Minibinder design against a Methanobacteriaceae DUF4326 protein

The target is a DUF4326 domain-containing protein from Methanobacteriaceae, possibly a single domain of the full protein.

Target sequence: MIEIKKYSKYKGPGEYIGRYNYYYKLKASPLKNPFTGPVNEESKLRLVDKFEKYIKSLPEESEQWKEIRRLQRIYKDKGELTLICWCDPLPCHGEVIKSAILGEIHPKE

The site is made mostly of loops. One stretch runs from Arg19 to Tyr24 and holds four tyrosines, and another includes Pro34, Thr36 and Val39. Ser8, Trp86 and the helical Lys44 also belong to the site. The binder is a helical miniprotein of 94 residues.

Starting binder: QLIDDVLKAAYLAVEDPEDEERRNRLVRLLRRFSRADRDRLVDFILREGGRDWLSEAERRRFRRLGKRMFRRASSAEELMRAIVRFMRLLGIPQ

Co-folded model of the target and the binder:
């Protein structure tokens, strides 16, 4: 099972997929969504769509696909993976990452 | 510093907008804010909050907007709401 959890509501192990956070001093993930937009449902849907197209445009050798393969290995080894972000209950780029780990999305050739 | 404390309180308030205690803490700090502090906070938010992902053009655009929004606030409560709204427009903490 691959689950997506909000940082402030989850106390367990997982892999951070968000941007730099000043308060918690969280290092930006290679899988952060780099696209800017307001925090609301309509905007987040657009930003997730942009992220999917962005991920599909990157080659296997990109830092993003290297991170996806690292996460994929964890998932294959343990049968579970938790992705940690800020988005819940709003649409989340973590769903794109989940799809990539499950082999549903592929890098650019 | 007061600005650092305000930014930290703002991150918590933005993260959970339903938490009245977080908003109240931010308001209490903002009662100590000068007009110059408001402008400095805009620049601090853009520097730290957009550190890894805002372009220079985006920073310039949001700087103008943020300064306008913060300068229009007539109370600490209005300023708190402006700060939270500004940070959410930027996509923080997302």
């Amino acid at each position: 099972m691959i689950e997506i959890k909000k940082y402030s509501k989850y106390k367990g192990p997982g892999e951070y997929i968000g941007r730099y956070n000043y308060y918690y001093k969280l290092k930006a993930s290679p899988l952060k969504n780099p696209f800017t937009g307001p925090v609301n449902e309509e905007s987040k849907l657009r930003l997730v769509d942009k992220f999917e197209k962005y991920i599909k445009s990157l080659p296997e050798e990109s830092e993003q696909w290297k991170e996806i393969r690292r996460l994929q290995r964890i998932y294959k080894d343990k049968g579970e993976l938790t992705l940690i972000c800020w988005c819940d209950p709003l649409p989340c780029h973590g769903e794109v990452i989940k799809s990539a780990i499950l082999g549903e999305i592929h890098p650019k050739e | 510093q007061l600005i650092d404390d305000v930014l930290k309180a703002a991150y918590l308030a933005v993260e959970d907008p339903e938490d009245e205690e977080r908003r109240n803490r931010l308001v209490r700090l903002l009662r100590r804010f000068s007009r110059a502090d408001r402008d400095r906070l805009v620049d601090f938010i853009l520097r730290e909050g957009g550190r890894d992902w805002l372009s220079e053009a985006e920073r310039r655009r949001f700087r103008r907007l943020g300064k306008r929004m913060f300068r229009r606030a007539s109370s600490a409560e209005e300023l708190m709401r402006a700060i939270v709204r500004f940070m959410r427009l930027l996509g923080i903490p997302q």

All structures and outcomes here come from computer prediction, not measurement, and real binding may differ. Each step is made on the working design, the best so far, and compared with it.

1. Glu15 to Asp. Set against the starting binder, this variant is predicted to bind far less well. Glu15, in the first helix, hydrogen-bonds to the target's Ser8 and lies against its Trp86. Asp keeps the charge but is one carbon shorter, so it may fall short of Ser8. The variant cannot be placed reliably on the target, which leaves no new contacts to check that idea against.

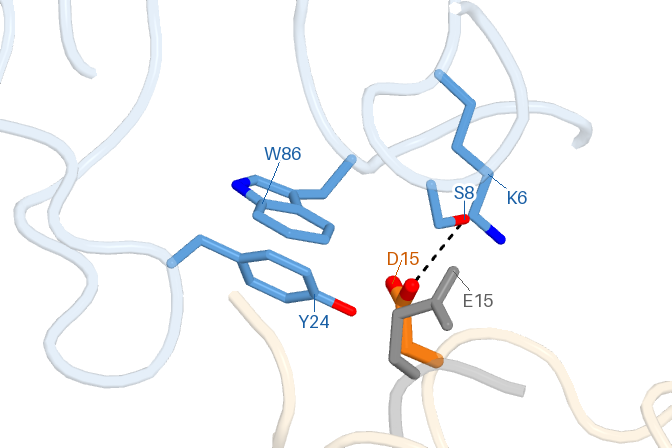
Binder Glu15 to Asp near target Lys6, Ser8, Tyr24 and Trp86, with the old side chain gray, the new one orange and the target's residues blue. These views use one predicted model apiece and draw its polar contacts as dashes; some don't hold up in repeat predictions, and the text doesn't count them.

2. Gln1 to Asn and Leu89 to Asn. Together these swaps strengthen predicted binding. Position 1 has no lasting contact in either form, and position 89, in the fifth helix, only grazes the target's Gly37 and Pro38 before and after. Elsewhere, Glu15 gains a hydrogen bond to target Tyr24, and Gln94 leaves target Val39 for a backbone hydrogen bond with target Arg19, while some other contacts lapse. The swapped residues' own contacts do not explain the gain, and neither can be credited alone. Both swaps enter the working design.

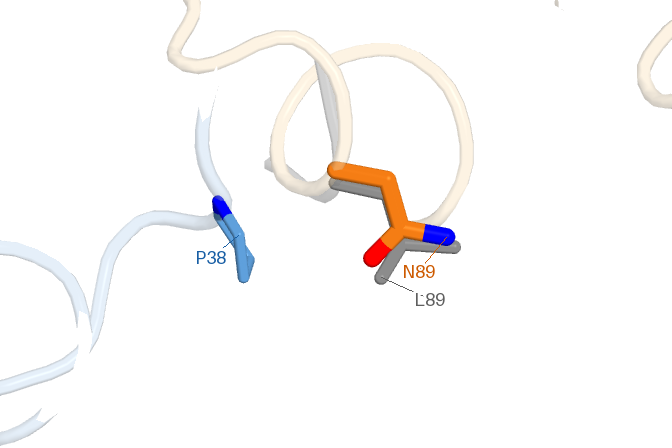
Binder Leu89 to Asn beside target Pro38.

3. Leu12 to Pro. With this swap, the binder is expected to hold the target more loosely. Both side chains rest against the target's Tyr23, so the contact itself survives. Proline has no backbone NH to donate and fits poorly inside a helix, so it may disturb the first helix, which carries much of the interface.

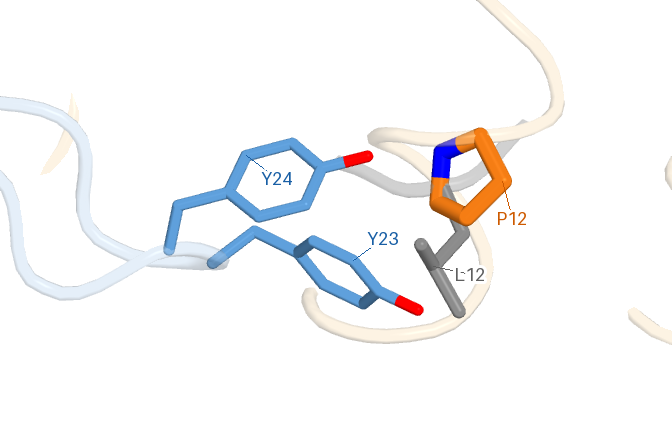
Binder Leu12 to Pro near target Tyr23 and Tyr24.

4. Tyr11 to Lys and Trp53 to Val. The modelled grip on the target loosens sharply. Tyr11, in the first helix, lies across the target's Asn21, Tyr22 and Tyr23, while Trp53, in a loop, covers its Arg19, Pro34 and Thr36. The variant finds no dependable position on the target. Losing two broad aromatic faces is a plausible cause, though their shares cannot be separated.

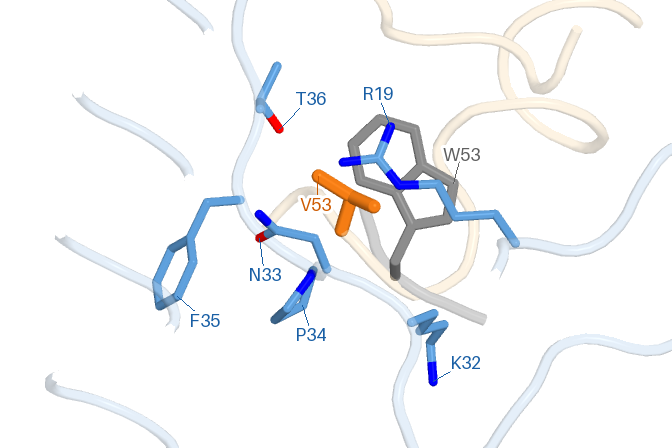
Binder Trp53 to Val among target Arg19, Lys32, Pro34 and Thr36, with the variant laid onto the earlier design's pose.

5. Trp53 to Tyr. Compared with the working design, the variant has superior predicted binding. Tyr keeps the contacts with the target's Arg19, Pro34 and Thr36. Next door, binder Asp52 now touches target Arg19 and Tyr20 and hydrogen-bonds to the Tyr20 backbone. The smaller ring probably preserves a flat face for arginine and proline while letting the loop settle closer. Tyr53 joins Asn1 and Asn89 in the working design.

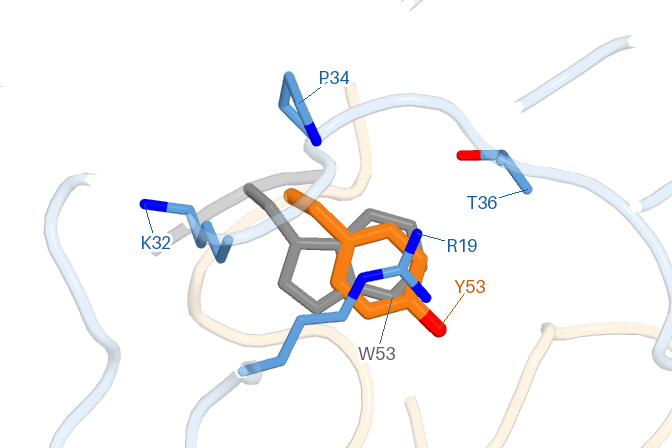
Binder Trp53 to Tyr with target Arg19, Lys32, Pro34 and Thr36.

6. Gly91 to Ile. This swap greatly weakens computed binding. Position 91, in the loop at the binder's C-terminus, keeps its backbone hydrogen bond to the target's Arg19. However, Asp52 loses that same arginine, Leu54 comes away from target Thr36, and Glu58 loses its hydrogen bond to Thr36. Glycine permits tight turns and close approaches that a branched side chain resists, so Ile may shift how the binder sits.

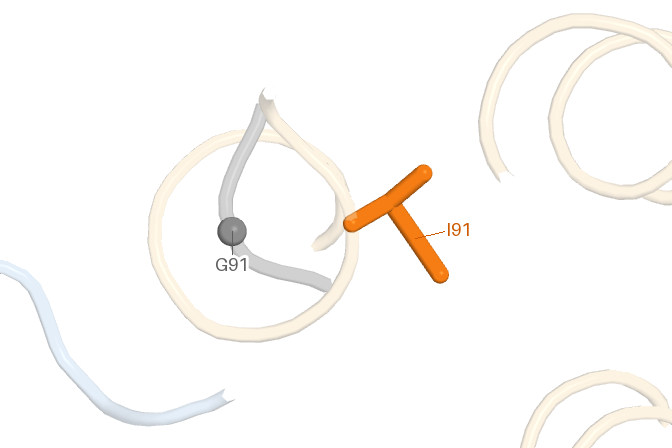
Binder Gly91 to Ile, with the old binder laid onto the new pose and no target residue near enough to draw.

7. Leu7 to Ile and Tyr11 to Met. This pair is predicted to leave the binder much more loosely attached. Leu7 sits against the target's Tyr22, which Ile only brushes. Met11 retains target Tyr23 but gives up Asn21 and Tyr22, and binder Lys8 loses Tyr22 too. Both replacements are hydrophobic, which suggests that the first helix needs the right shapes as well as nonpolar surface. Either swap could be responsible.

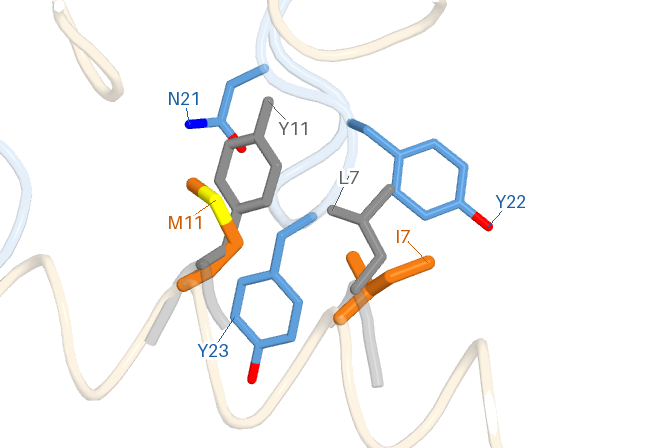
Binder Leu7 to Ile and Tyr11 to Met facing target Asn21, Tyr22 and Tyr23.

8. Glu15 to Leu. The variant's expected grip slackens. Leu still touches the target's Tyr24 and Trp86, but it cannot make Glu's hydrogen bonds to target Ser8 and Tyr24. Read alongside step 1, this suggests that position 15 needs both length and a polar tip: Asp offers the carboxylate without the reach, and Leu offers only nonpolar contact.

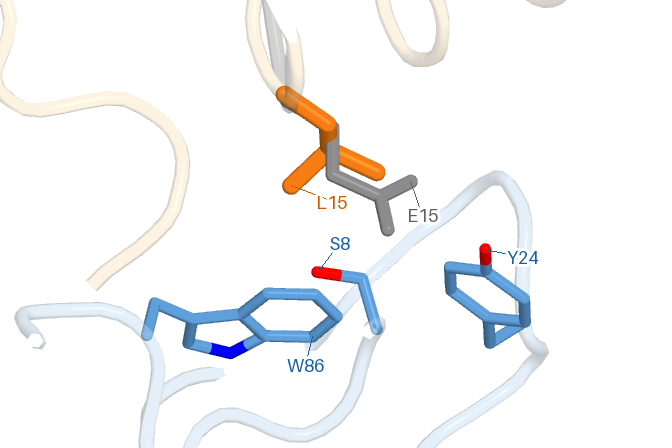
Binder Glu15 to Leu near target Ser8, Tyr24 and Trp86.

9. Glu48 to Asp. Against the working design, modelled binding is far inferior. Glu48, in the third helix, lies along the target's Tyr22, whereas Asp touches target Tyr20 instead. Binder Phe44 also loses Tyr22, and Arg51 loses Tyr20. Since the charge is unchanged, the extra carbon of Glu seems to matter, perhaps by holding this helix in register with the tyrosines.

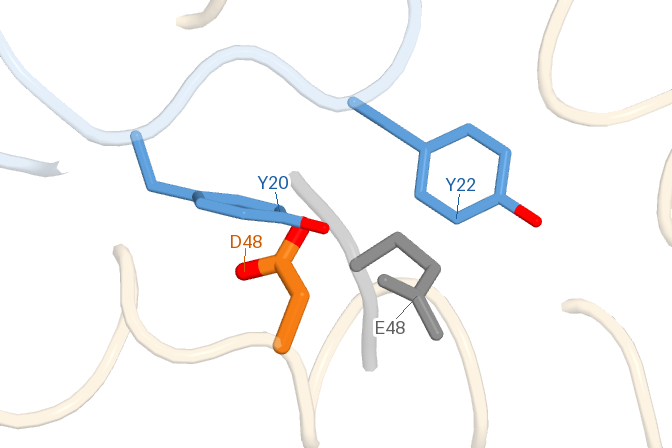
Binder Glu48 to Asp near target Tyr20 and Tyr22.

10. Lys8 to Glu and Phe44 to Ile. These swaps weaken predicted binding by a wide margin. Lys8 spans the target's Tyr22 and Tyr23, while Glu reaches only Tyr23. Phe44, in the third helix, meets Tyr22, while Ile makes no consistent contact. Binder Asp4 also loses its hydrogen bond to that tyrosine. Stripping several partners from one ring probably accounts for the drop, though neither swap is tested alone.

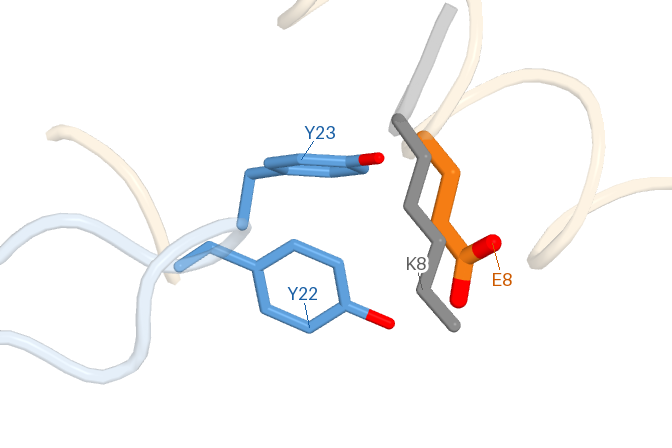
Binder Lys8 to Glu beside target Tyr22 and Tyr23.

11. Tyr53 to Ser and Leu90 to Glu. The resulting binder is computed to hold the target much less tightly. Ser keeps only the target's Pro34, losing Arg19 and Thr36. Position 90, in the fifth helix, is marginal to the interface in both forms. Binder Arg51 ends up near target Arg19, putting two positive charges together. The missing ring is a likely contributor, but Glu90 may add a cost of its own.

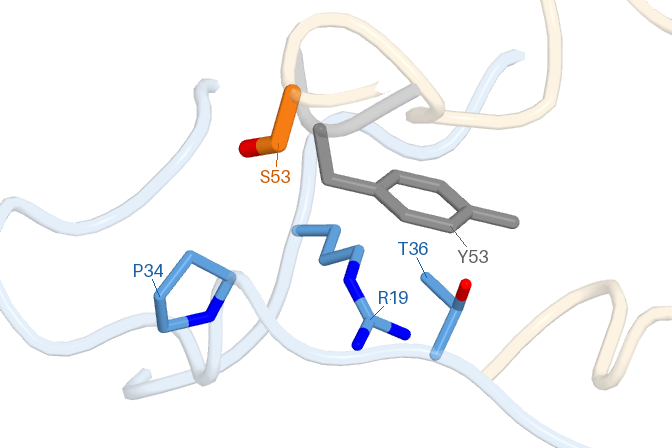
Binder Tyr53 to Ser with target Arg19, Pro34 and Thr36.

12. Asp4 to Glu and Gln94 to Ala. The predicted grip loosens greatly. Asp4, early in the first helix, hydrogen-bonds to the target's Tyr22, which the longer Glu merely skims. At the C-terminus, Ala keeps the backbone hydrogen bond with target Arg19 but cannot replace Gln's bond to target Lys44. Binder Gly91 also loses its bond to Arg19. Each swap removes a polar link, and either or both may matter.

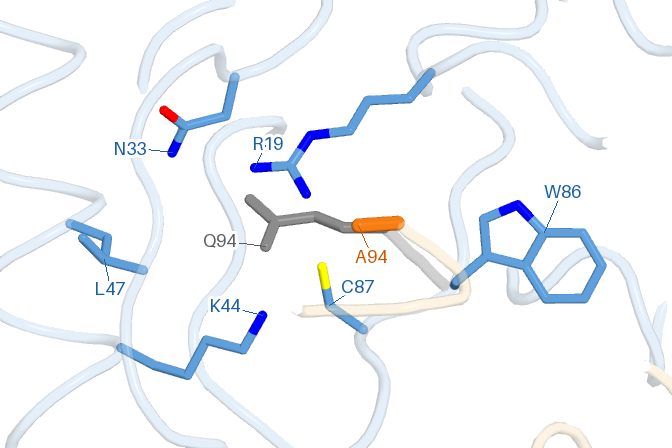
Binder Gln94 to Ala near target Arg19, Lys44, Trp86 and Cys87.

13. Glu58 to His. The variant falls below the working design in expected binding. Glu58, in the fourth helix, rests against the target's Thr36 and hydrogen-bonds to it, while His hardly reaches it. A flexible carboxylate appears better suited to this threonine than a stiffer imidazole ring.

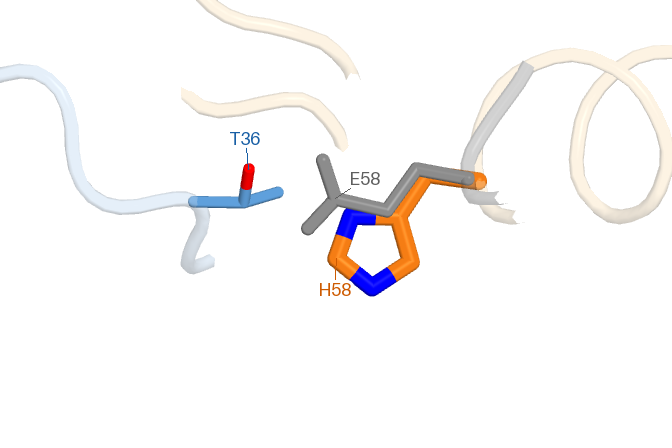
Binder Glu58 to His beside target Thr36.

14. Tyr53 to Glu. This swap substantially weakens modelled binding. Of Tyr's three target partners, Glu keeps only a faint touch on Pro34, and it forms no salt bridge with Arg19. Binder Asp52 loses the contacts it gained in step 5, and Arg51 again nears the like-charged target Arg19. With Val, Ser and Glu all appearing in poorer variants, the position seems to need an aromatic face, although only Glu is tested alone.

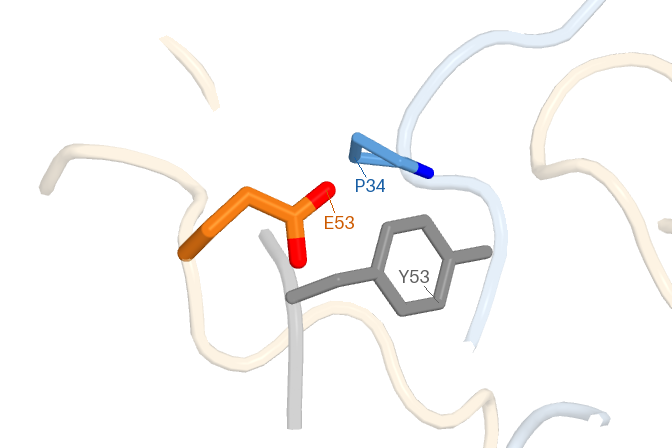
Binder Tyr53 to Glu near target Pro34, with the old binder laid onto the new pose.

15. Leu12 to Asp and Arg88 to Lys. With these two swaps, predicted binding is looser. Asp12 stays against the target's Tyr23 and adds a hydrogen bond to it. Lys88, in the fifth helix, keeps the backbone pairing with target Val39 but lacks Arg's side-chain bond to that residue's backbone. Asp52 gains a salt bridge with target Lys32, while Glu15 loses its bond to target Tyr24 and its contact with target Trp86. The new polar links evidently do not offset the losses.

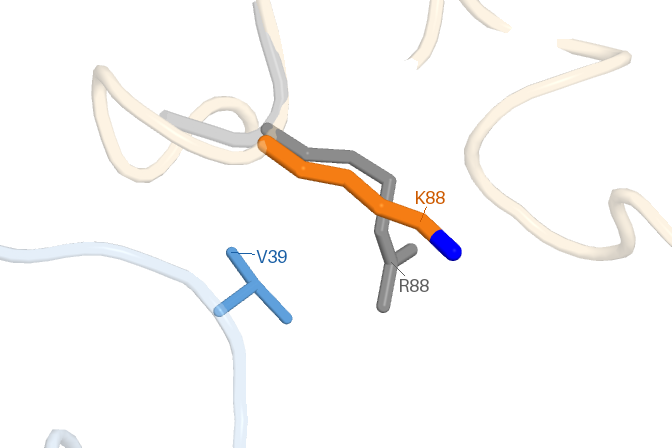
Binder Arg88 to Lys beside target Val39.

16. Phe44 to Val and Phe62 to Arg. The computed grip becomes far looser. Val44, like Ile in step 10, has no lasting contact with the target's Tyr22. In the fourth helix, Arg62 trades Phe's nonpolar contact with target Thr36 for a hydrogen bond. Asp52 loses contact with target Arg19, Tyr20 and Ala28. Both phenylalanines may also support the binder's own fold, and the cost cannot be assigned to one.

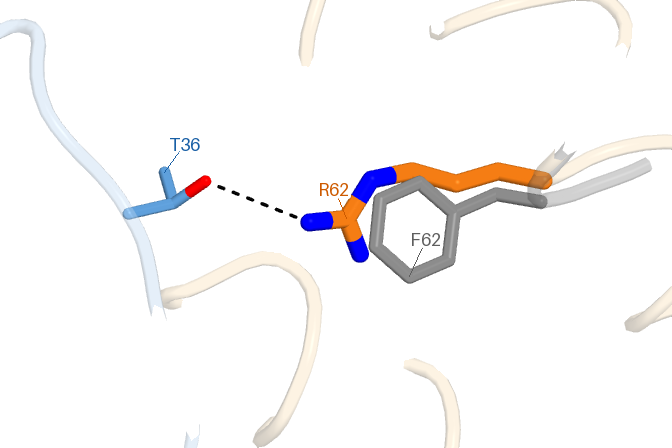
Binder Phe62 to Arg beside target Thr36.

17. Leu12 to Thr and Ile92 to Val. Set beside the working design, this variant is predicted to be far inferior. Thr12 still meets the target's Tyr23. Ile92, in the terminal loop, only grazes target Val39, and Val loses even that. Leu54 also leaves target Thr36. These small changes do not explain so large a drop. Thr, like Pro and Asp, favors a helix less than Leu does, which may contribute.

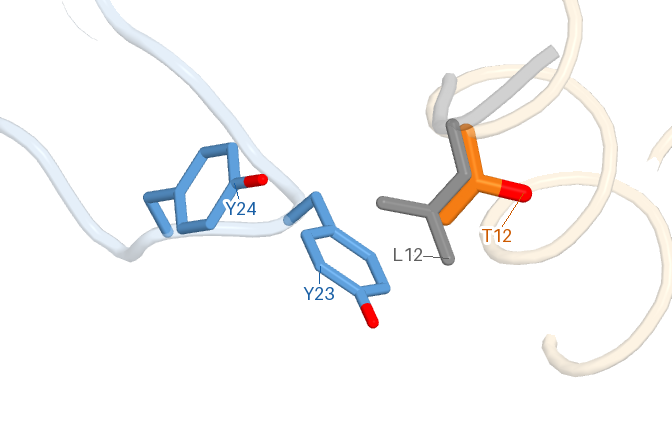
Binder Leu12 to Thr near target Tyr23 and Tyr24.

The best design overall is the one from step 5, carrying Gln1 to Asn, Trp53 to Tyr and Leu89 to Asn. It is predicted to bind far better than the starting binder, with a confidently modelled interface.

Final binder: NLIDDVLKAAYLAVEDPEDEERRNRLVRLLRRFSRADRDRLVDFILREGGRDYLSEAERRRFRRLGKRMFRRASSAEELMRAIVRFMRNLGIPQ

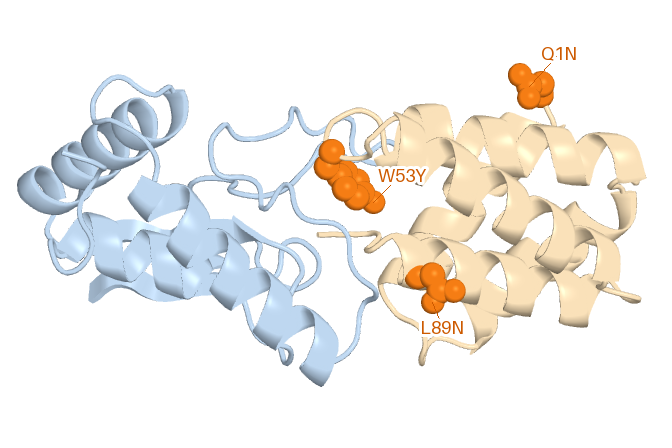
The whole final complex, with the target pale blue, the binder pale orange and side chains that differ from the start shown as orange spheres.

The predictions favor a binder that surrounds the target's Tyr22 and Tyr23. That means a short hydrogen-bonding Asp at binder position 4, Leu at 7 and 12, a long Lys at 8, and aromatic rings at 11 and 44, though most of these are tested only in paired swaps. Single swaps support full-length Glu at 48 against target Tyr22, at 15 for target Ser8 and Tyr24, and at 58 for target Thr36.

Over the target's Arg19, Pro34 and Thr36, the predictions favor an aromatic residue at 53, with Tyr ahead of Trp, and Asp52 close alongside. Near the C-terminus they favor Gly at 91 and, less certainly, Arg88 for target Val39 and Gln94 for target Lys44. They disfavor shortening Glu15 or Glu48, giving up interface rings, placing proline in the first helix and adding bulk at 91.